Antibody Fv design against the KTSC domain

Target, the KTSC domain: MYFYDKCLNQEIIMKKVKSSNISYIGYFESDSLLYICFNETESVYRYKNIPKSLYNKLMEAKSKGTFLSEKIKPFPKKYSYKKLKGGIYAR

Starting Fv, with its heavy (H:) and light (L:) chains each numbered sequentially and target residues left unprefixed below: VH: QVQLVQSGAEVKKPGASVKVSCKASGYTFENSAINWVRQATGQGLEWMGGMLPVLNVAGYAQKFQGRVTMTTNTAISTAYMELSSLRSEDTAVYYCVREQVVARPDYEDEIFDPWGQGTLVTVSS VL: QSVLTQPPSASGTPGQRVTISCSGSSSNIGRNSVSWYQQLPGTAPKLLIYSNNNRPSGVPDRFSGSKSGTSASLAIGGLQSEDEADYYCAANIAFGFFGQVFGGGTRLTVL

This is the structural model for those sequences.
Amino acid sequence: MYFYDKCLNQEIIMKKVKSSNISYIGYFESDSLLYICFNETESVYRYKNIPKSLYNKLMEAKSKGTFLSEKIKPFPKKYSYKKLKGGIYAR
Amino acid sequence: QVQLVQSGAEVKKPGASVKVSCKASGYTFENSAINWVRQATGQGLEWMGGMLPVLNVAGYAQKFQGRVTMTTNTAISTAYMELSSLRSEDTAVYYCVREQVVARPDYEDEIFDPWGQGTLVTVSS
Amino acid sequence: QSVLTQPPSASGTPGQRVTISCSGSSSNIGRNSVSWYQQLPGTAPKLLIYSNNNRPSGVPDRFSGSKSGTSASLAIGGLQSEDEADYYCAANIAFGFFGQVFGGGTRLTVL
Repeated sequence: MYFYDKCLNQEIIMKKVKSSNISYIGYFESDSLLYICFNETESVYRYKNIPKSLYNKLMEAKSKGTFLSEKIKPFPKKYSYKKLKGGIYAR
Repeated sequence: QVQLVQSGAEVKKPGASVKVSCKASGYTFENSAINWVRQATGQGLEWMGGMLPVLNVAGYAQKFQGRVTMTTNTAISTAYMELSSLRSEDTAVYYCVREQVVARPDYEDEIFDPWGQGTLVTVSS
Repeated sequence: QSVLTQPPSASGTPGQRVTISCSGSSSNIGRNSVSWYQQLPGTAPKLLIYSNNNRPSGVPDRFSGSKSGTSASLAIGGLQSEDEADYYCAANIAFGFFGQVFGGGTRLTVL
């Protein structure tokens, strides 16, 4: 599954995850960008300055929603984010 | 400066097709969607569909599904809208418009800017 | 039928403040930003307001926009004769990759 980031002109690989809150997660390593698609809204959010090690911990977490809420969302100046327009698609 | 320049006015008979061109300049053509909006005389604006060239993806308003095709030729930075099975109610000015991303503090927004000059298509017997 | 509802006409005299309403739903204005377009007679639409209340460069500050819930409003202060035009509200399509839904337009007459 994919998401097209129009600002970067970049197609992002989005991985389906098992979570009550999150449907897809993508990571663009060269720019340290994390993409989260939420179940309820189907909206995609891009988080900046996410090190690969933090992404790996998120992907290994038992509860990805809890990890996001405790380790990333509380720090909006360090991990600034924006809601992006668009959706997840298949090739 | 970004510009969209459209092909000239057309007169068509009912049942014919029309293909309107829209040549873009001043930006990387393939990276922004081109949308098509029409306006019948004395009427409001009606979105017809859009096309994102880099993904080769088109989407059409339900009203036009099956009658409209939106394509691009990226080598010459040109978008096309073809409307088939024309009727008198298709008489309108047809606009191409770039869908531009704008940054806001909490979100990225999308706006229609700039608009082409419009192409009058008249359908009469 | 337009997706967004605007009054078909509005009027004012020079120097007055005029407002134009735009009513939508939770699926459009409620979830997405609102744009406003000005269309002078015989011309293409021009972006007037974006992201609810932002003016692009070159738009006078007497034009302002607002959004509350599922409704939006365009205000024109210090009305001038050159403001006589059609005004359209628009909202981005909530789940689409492209496009906007439009109001039916408001013809503003300056008396």

Every structure and binding outcome described here was predicted by computation, and none was measured.

The first candidate applied H:R104->G/H:E110->F to the starting Fv, which served as the reference. In CDR-H3, H:R104 had a backbone hydrogen bond with K82, while H:E110 lay against K6 and K85 and formed a salt bridge with K6. The pair was disfavored by the calculation, and no reliable binding mode emerged. Glycine may have loosened the loop, or the rigid ring may have fitted poorly between the lysines.

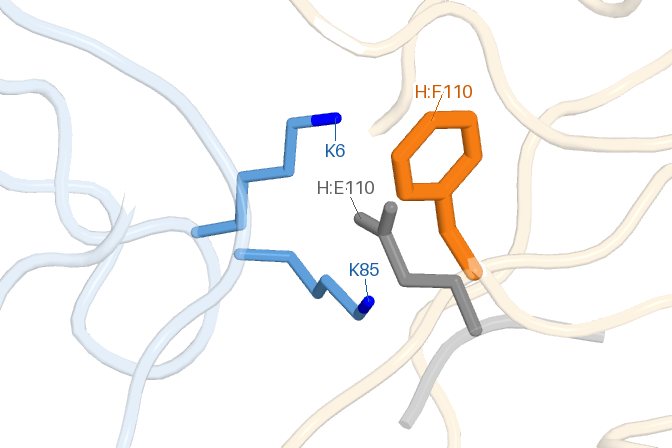
H:E110->F beside target K6 and K85, with the old side chain gray, the new one orange and target residues blue. The close-ups each come from a single predicted structure, whose polar contacts are dashed; only those that persist from model to model count as bonds in the text.

H:V54->F/H:P105->E changed a CDR-H2 valine resting on Y4 and a CDR-H3 proline that grazed K82. The prediction was essentially unchanged, and the reference stayed. Each new residue kept its predecessor's contact, and the glutamate formed no salt bridge with K82.

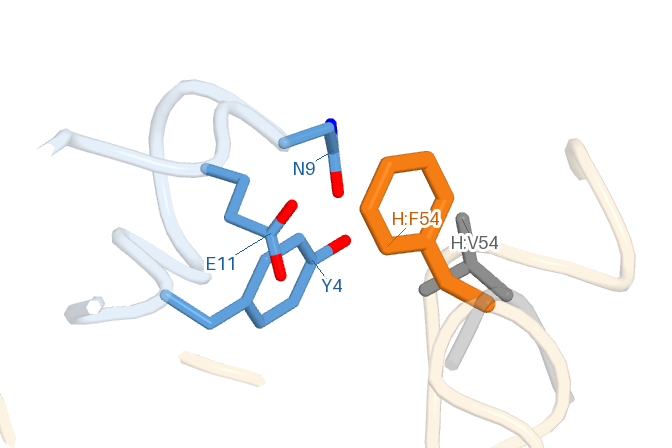
H:V54->F with target Y4, N9 and E11.

H:L52->Y/H:V54->F placed aromatic rings at two CDR-H2 positions that both leaned on Y4. This candidate came out behind in the prediction, with an uncertain pose. Since H:F54 had just been tolerated, the likelier problem was tyrosine at H:52, or two neighboring rings crowding each other.

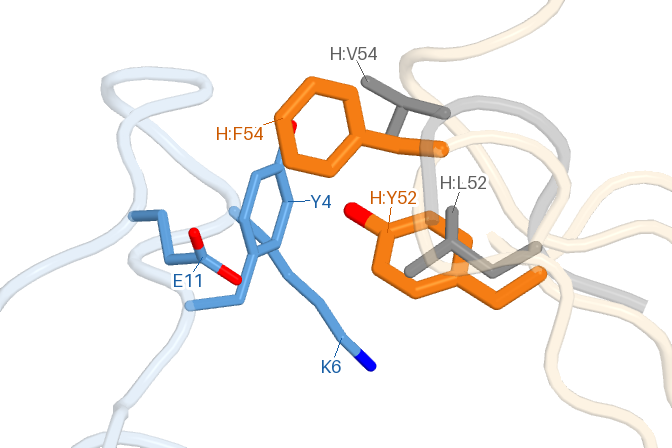
H:L52->Y/H:V54->F with target Y4, K6 and E11.

H:V54->G/L:R31->E removed a side chain touching Y4 and reversed the charge of a CDR-L1 arginine that brushed T41 and K83. Predicted affinity decreased, and the complex could not be modelled with confidence. Lost hydrophobic contact and the charge reversal were both plausible causes.

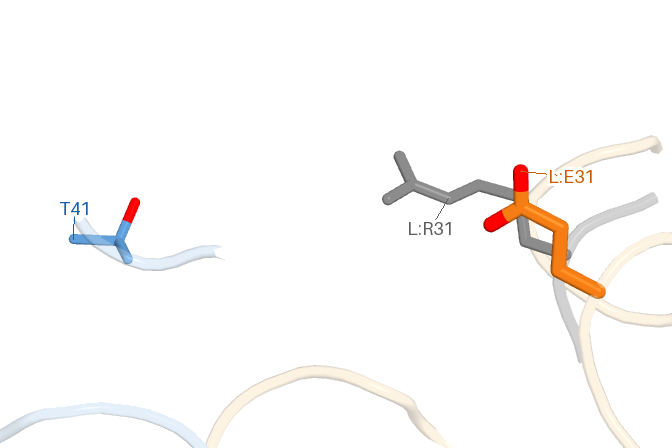
L:R31->E beside target T41.

H:N31->K/L:N54->S replaced a CDR-H1 asparagine lying against N9 and a CDR-L2 asparagine with no consistent target contact. The result was a predicted loss, without a dependable pose. Position H:31 was the more natural suspect, being at the interface, but neither mutation was tested alone.

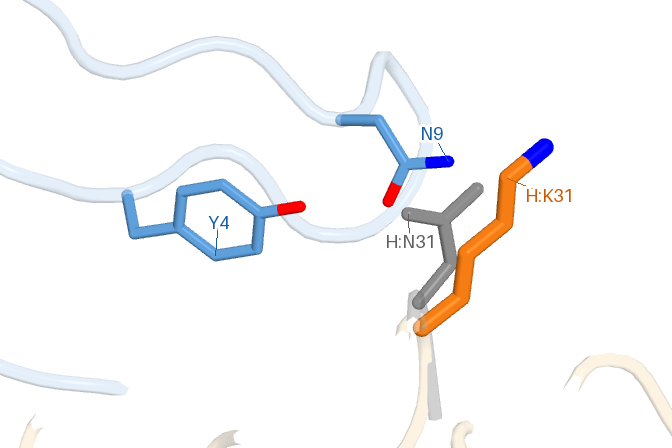
H:N31->K with target Y4 and N9.

H:L52->V/H:R104->Q shortened a leucine touching Y4 and neutralized the arginine whose backbone bonded to K82. The calculation strongly favored this candidate, which became the reference. Both contacts survived. Elsewhere, H:E99 gained a salt bridge with K6, L:N92 gained a backbone hydrogen bond with K85, and H:V54 took over from H:N31 against N9. The smaller valine may have let the Fv settle more closely, and dropping a positive charge may have suited this lysine-rich surface. Their shares could not be separated.

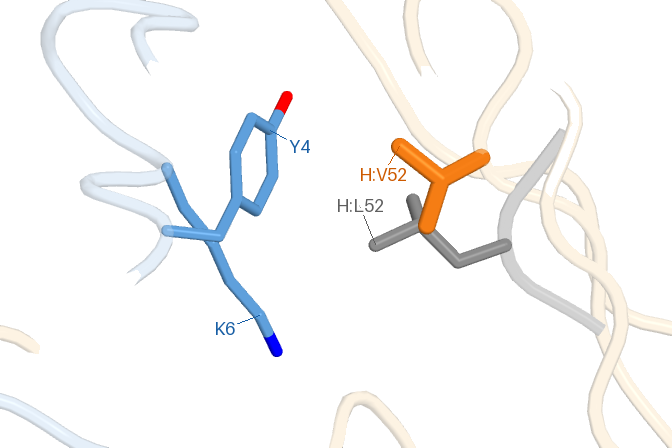
H:L52->V with target Y4 and K6.

L:A94->L/L:F97->M altered CDR-L3, where L:A94 skimmed K85 and G86, and L:F97 sat against Y4 and Y89 with a backbone hydrogen bond to K6. Predicted affinity decreased. Methionine kept the phenylalanine's contacts, and leucine added only a faint touch on G87. L:F95 reached E42, but the bond between L:N92 and K85 disappeared, suggesting that the loop had shifted, perhaps to accommodate the leucine.

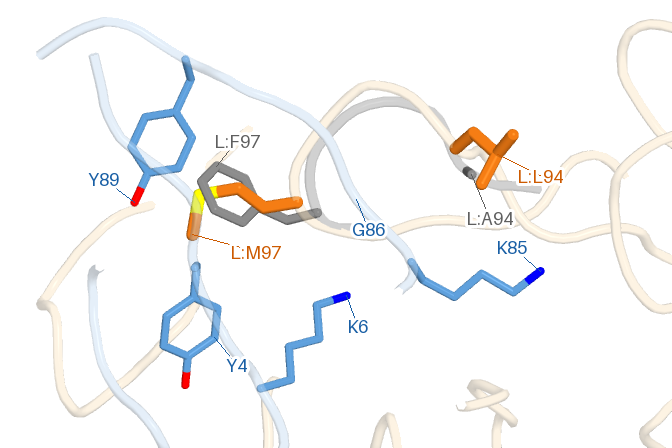
L:A94->L/L:F97->M with target Y4, K6, K85, G86 and Y89.

L:N32->S/L:F97->L shortened a CDR-L1 residue hydrogen-bonded to K85 and again replaced the ring against Y4 and Y89. This pair came out ahead in the prediction and was carried forward. Leucine preserved the contacts at L:97, while serine only grazed K85. H:E99 now fitted against K6 and H:V101 against C7, so the smaller light-chain residues may have allowed CDR-H3 a closer approach.

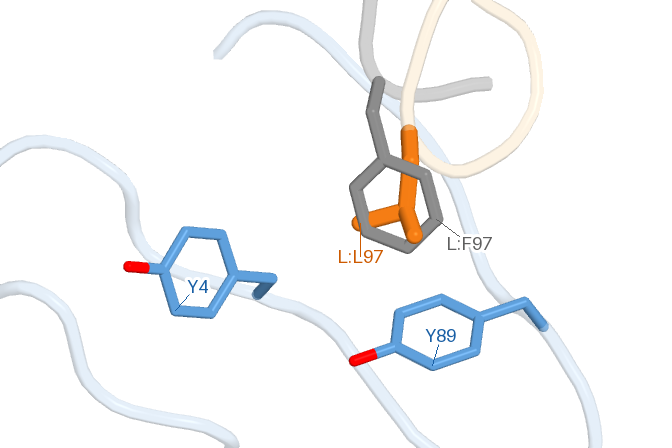
L:F97->L with target Y4 and Y89.

H:N31->R/L:I93->E changed the asparagine next to N9 and a CDR-L3 isoleucine that had no lasting target contact. A predicted gain made this the new reference. H:R31 lay along N9 and hydrogen-bonded to it through both backbone and side chain. L:R31 gained a backbone bond with K83, and L:S33 a hydrogen bond with K85. The arginine offered the most visible explanation, although L:E93, still out of contact, could have helped by adding negative charge near a basic surface.

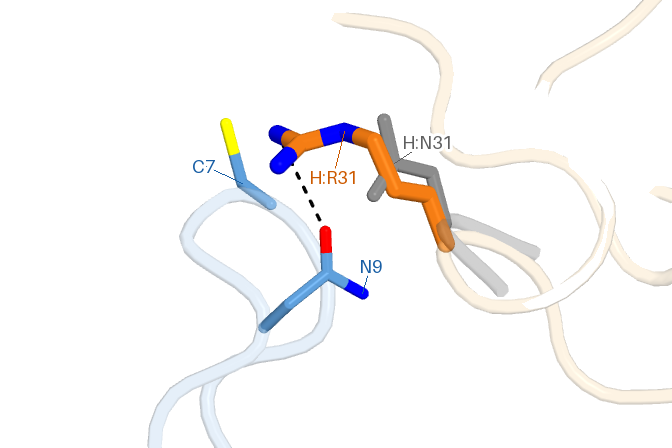
H:N31->R with target C7 and N9.

H:E99->Y/L:A94->Y put tyrosines in place of a glutamate salt-bridged to K6 and an alanine lightly touching E42, G86 and G87. The predicted loss was large, and no convincing pose remained. Tyrosine could not supply the charge for K6, and a ring at L:94 may have crowded the target's glycine loop.

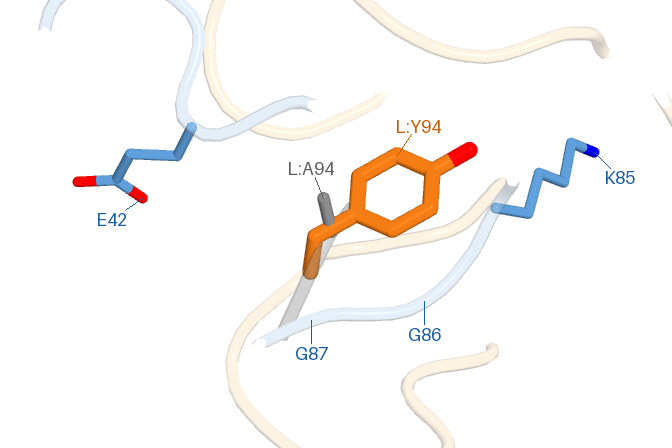
L:A94->Y with target E42, K85, G86 and G87.

H:D106->S/H:E110->L removed two CDR-H3 acids. H:D106 paired with K83 backbone to backbone, and H:E110 contacted K6 and K85, with a salt bridge to K6. Predicted affinity increased, and both mutations entered the reference. Serine kept the backbone bond, while leucine gave up the salt bridge but still lay against both lysines. H:V54 lost contact with Y4. Lysine has a long hydrocarbon stem, and with H:E99 already pairing with the charge of K6, covering those stems may have been worth more than a second acid.

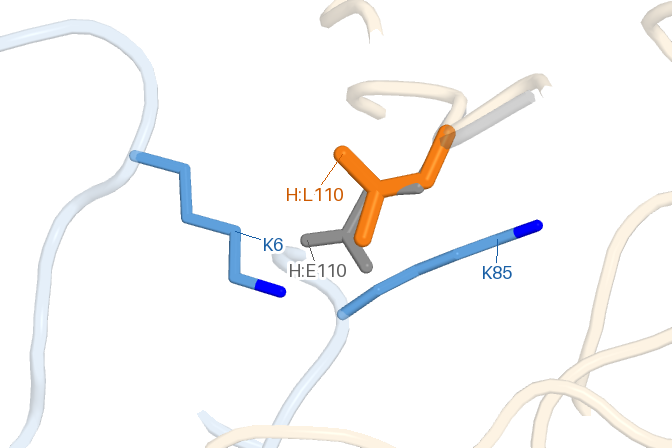
H:E110->L with target K6 and K85.

H:R31->N/L:G96->E reverted the arginine bonded to N9 and added a side chain to a glycine whose backbone paired with G87. The candidate came out level in the prediction and was not kept. H:N31 lost the backbone bond but retained a hydrogen bond to N9, while L:E96 kept the G87 pairing and reached Y89. Either both changes mattered little or they offset each other.

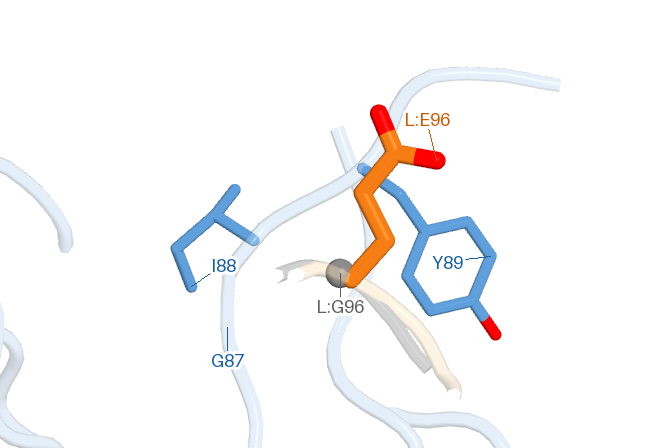
L:G96->E with target G87, I88 and Y89.

H:S32->D/H:E108->A changed a serine at the edge of N9 and a glutamate that salt-bridged R46, paired with the K83 backbone and touched L84, though it sat near the like-charged D5. The calculation strongly disfavored the pair and gave no trustworthy pose. Losing the R46 salt bridge probably outweighed any relief near D5, although the new aspartate may also have hurt.

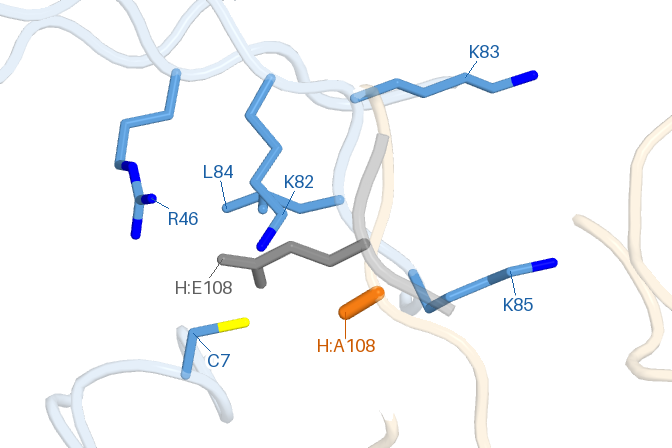
H:E108->A with target C7, R46, K82, K83, L84 and K85.

H:R31->H/H:L110->Q replaced the arginine hydrogen-bonded to N9 and the leucine covering K6 and K85. Predicted affinity decreased sharply. Histidine touched N9 without hydrogen-bonding to it. Glutamine kept both lysine contacts and added a hydrogen bond to K6, and H:V54 returned to Y4. These additions evidently did not make up for the lost N9 bonds, the lost hydrophobic cover, or both.

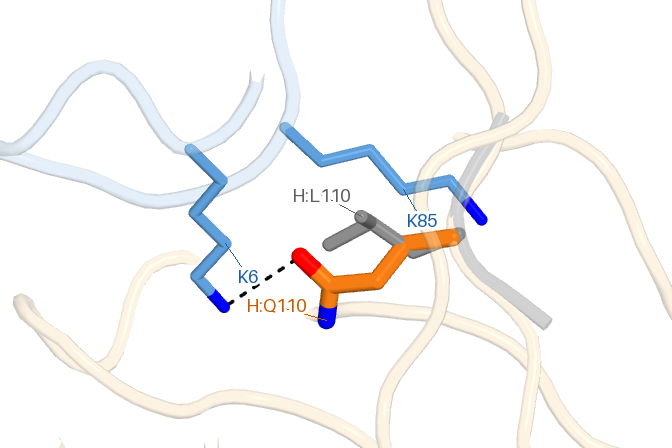
H:L110->Q with target K6 and K85.

H:R31->Y/H:S106->D exchanged the same N9-bonded arginine for another ring and restored aspartate where the backbone paired with K83. This candidate came out behind in the prediction. The K83 bond held, H:V54 touched Y4 and H:E108 touched C7. Like histidine, however, tyrosine rested on N9 without a hydrogen bond, a likely source of the loss.

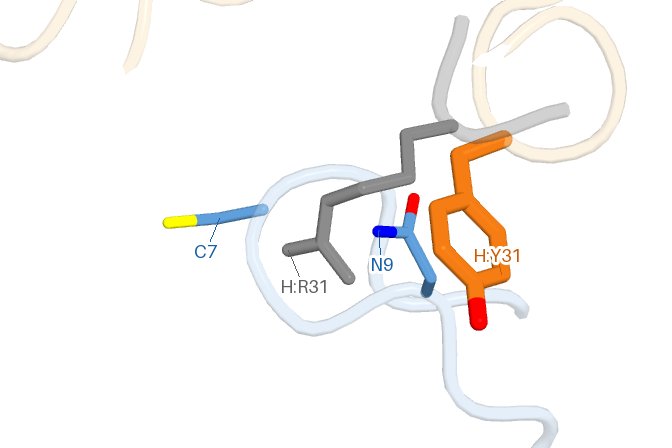
H:R31->Y with target C7 and N9.

L:R31->F/L:L97->W introduced two aromatics. L:R31 hydrogen-bonded to S43 and the T41 backbone, and its own backbone bonded to K83 despite their like charges. L:L97 rested on Y4 and Y89 and had a backbone bond to K6. A large predicted loss followed, with the binding mode unresolved. Phenylalanine could not make the arginine's side-chain bonds, and tryptophan may have been too bulky for the space by the tyrosines.

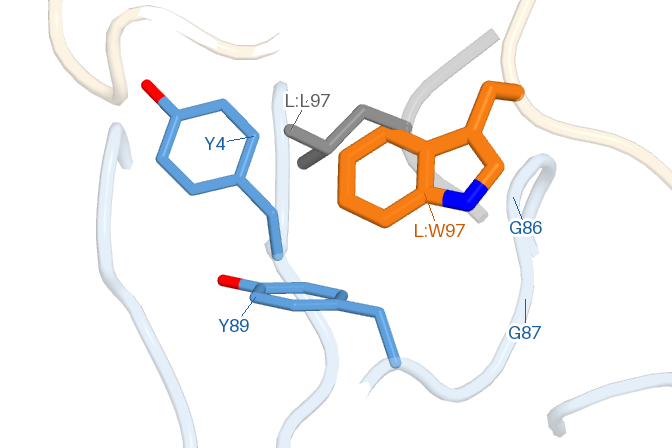
L:L97->W with target Y4, G86, G87 and Y89.

H:L55->I/H:S106->D changed a CDR-H2 leucine against Y4 and E11, along with the serine backbone-paired to K83. Predicted affinity stayed about the same, so the reference stood. Both positions kept their contacts, and H:E108 touched C7. Aspartate and serine thus looked interchangeable at H:106, which pointed toward H:L110 for the earlier gain and H:Y31 for the earlier loss.

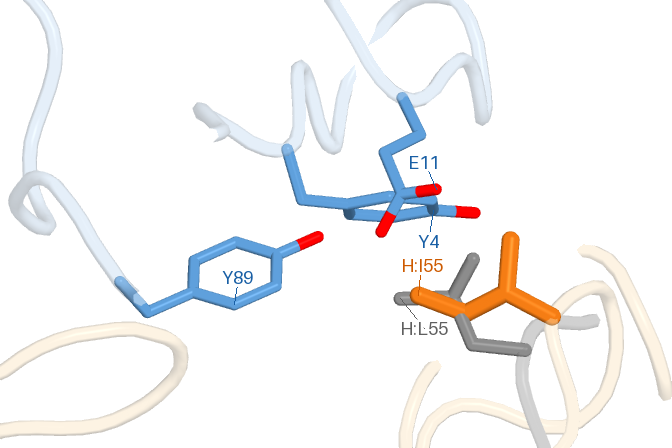
H:L55->I with target Y4, E11 and Y89.

H:E99->N/H:S106->Q neutralized the glutamate salt-bridged to K6 and lengthened the serine backbone-paired to K83. The candidate came out far behind in the prediction, with no reliable pose. Both candidates lacking H:E99 had now fared this way, implicating the K6 salt bridge, though each carried a second mutation.

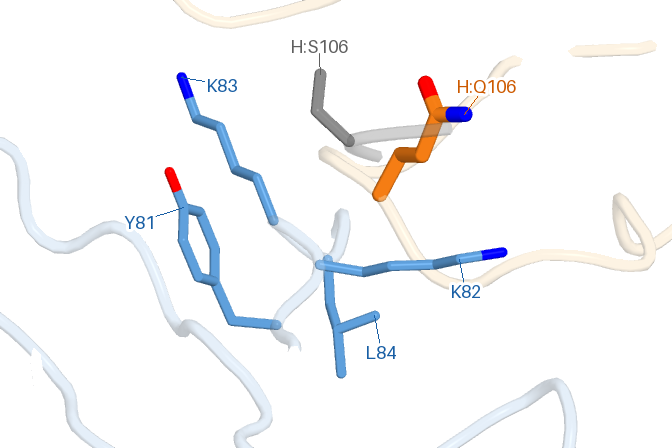
H:S106->Q overlaid on the reference pose, with target Y81, K82, K83 and L84.

The best design was therefore the reference carrying H:N31->R/H:L52->V/H:R104->Q/H:D106->S/H:E110->L/L:N32->S/L:I93->E/L:F97->L. It came out far ahead of the starting Fv in the prediction, with a confidently modelled interface.

Final sequence: VH: QVQLVQSGAEVKKPGASVKVSCKASGYTFERSAINWVRQATGQGLEWMGGMVPVLNVAGYAQKFQGRVTMTTNTAISTAYMELSSLRSEDTAVYYCVREQVVAQPSYEDLIFDPWGQGTLVTVSS VL: QSVLTQPPSASGTPGQRVTISCSGSSSNIGRSSVSWYQQLPGTAPKLLIYSNNNRPSGVPDRFSGSKSGTSASLAIGGLQSEDEADYYCAANEAFGLFGQVFGGGTRLTVL

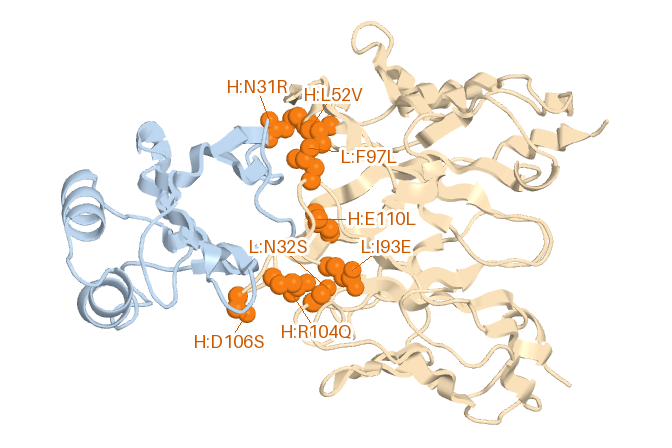
The final complex, with the target pale blue, the Fv pale orange and side chains that differ from the start as orange spheres.

Overall, the predictions favored a binder that combined backbone pairing with a few well-placed charges. H:Q104, H:S106 and H:E108 bonded through their backbones to K82 and K83, as L:F95 and L:G96 did to G87. Acids were favored at H:99 for K6 and H:108 for R46, and H:D109 also paired with K85. At H:110, leucine across the stems of K6 and K85 appeared preferable to a polar residue. Around Y4, moderate aliphatic side chains did well at H:52, H:55 and L:97, the last also covering Y89. N9 seemed to want a hydrogen-bonding partner at H:31, arginine or asparagine, while L:R31 supplied bonds to T41 and S43, and the serines L:S32 and L:S33 to K85.

The predictions argued against removing H:E99, H:E108 or L:R31, enlarging L:A94, using tyrosine at H:52 or tryptophan at L:97, and placing lysine or a ring at H:31. Because every candidate carried two mutations, these preferences for single positions remained inferences.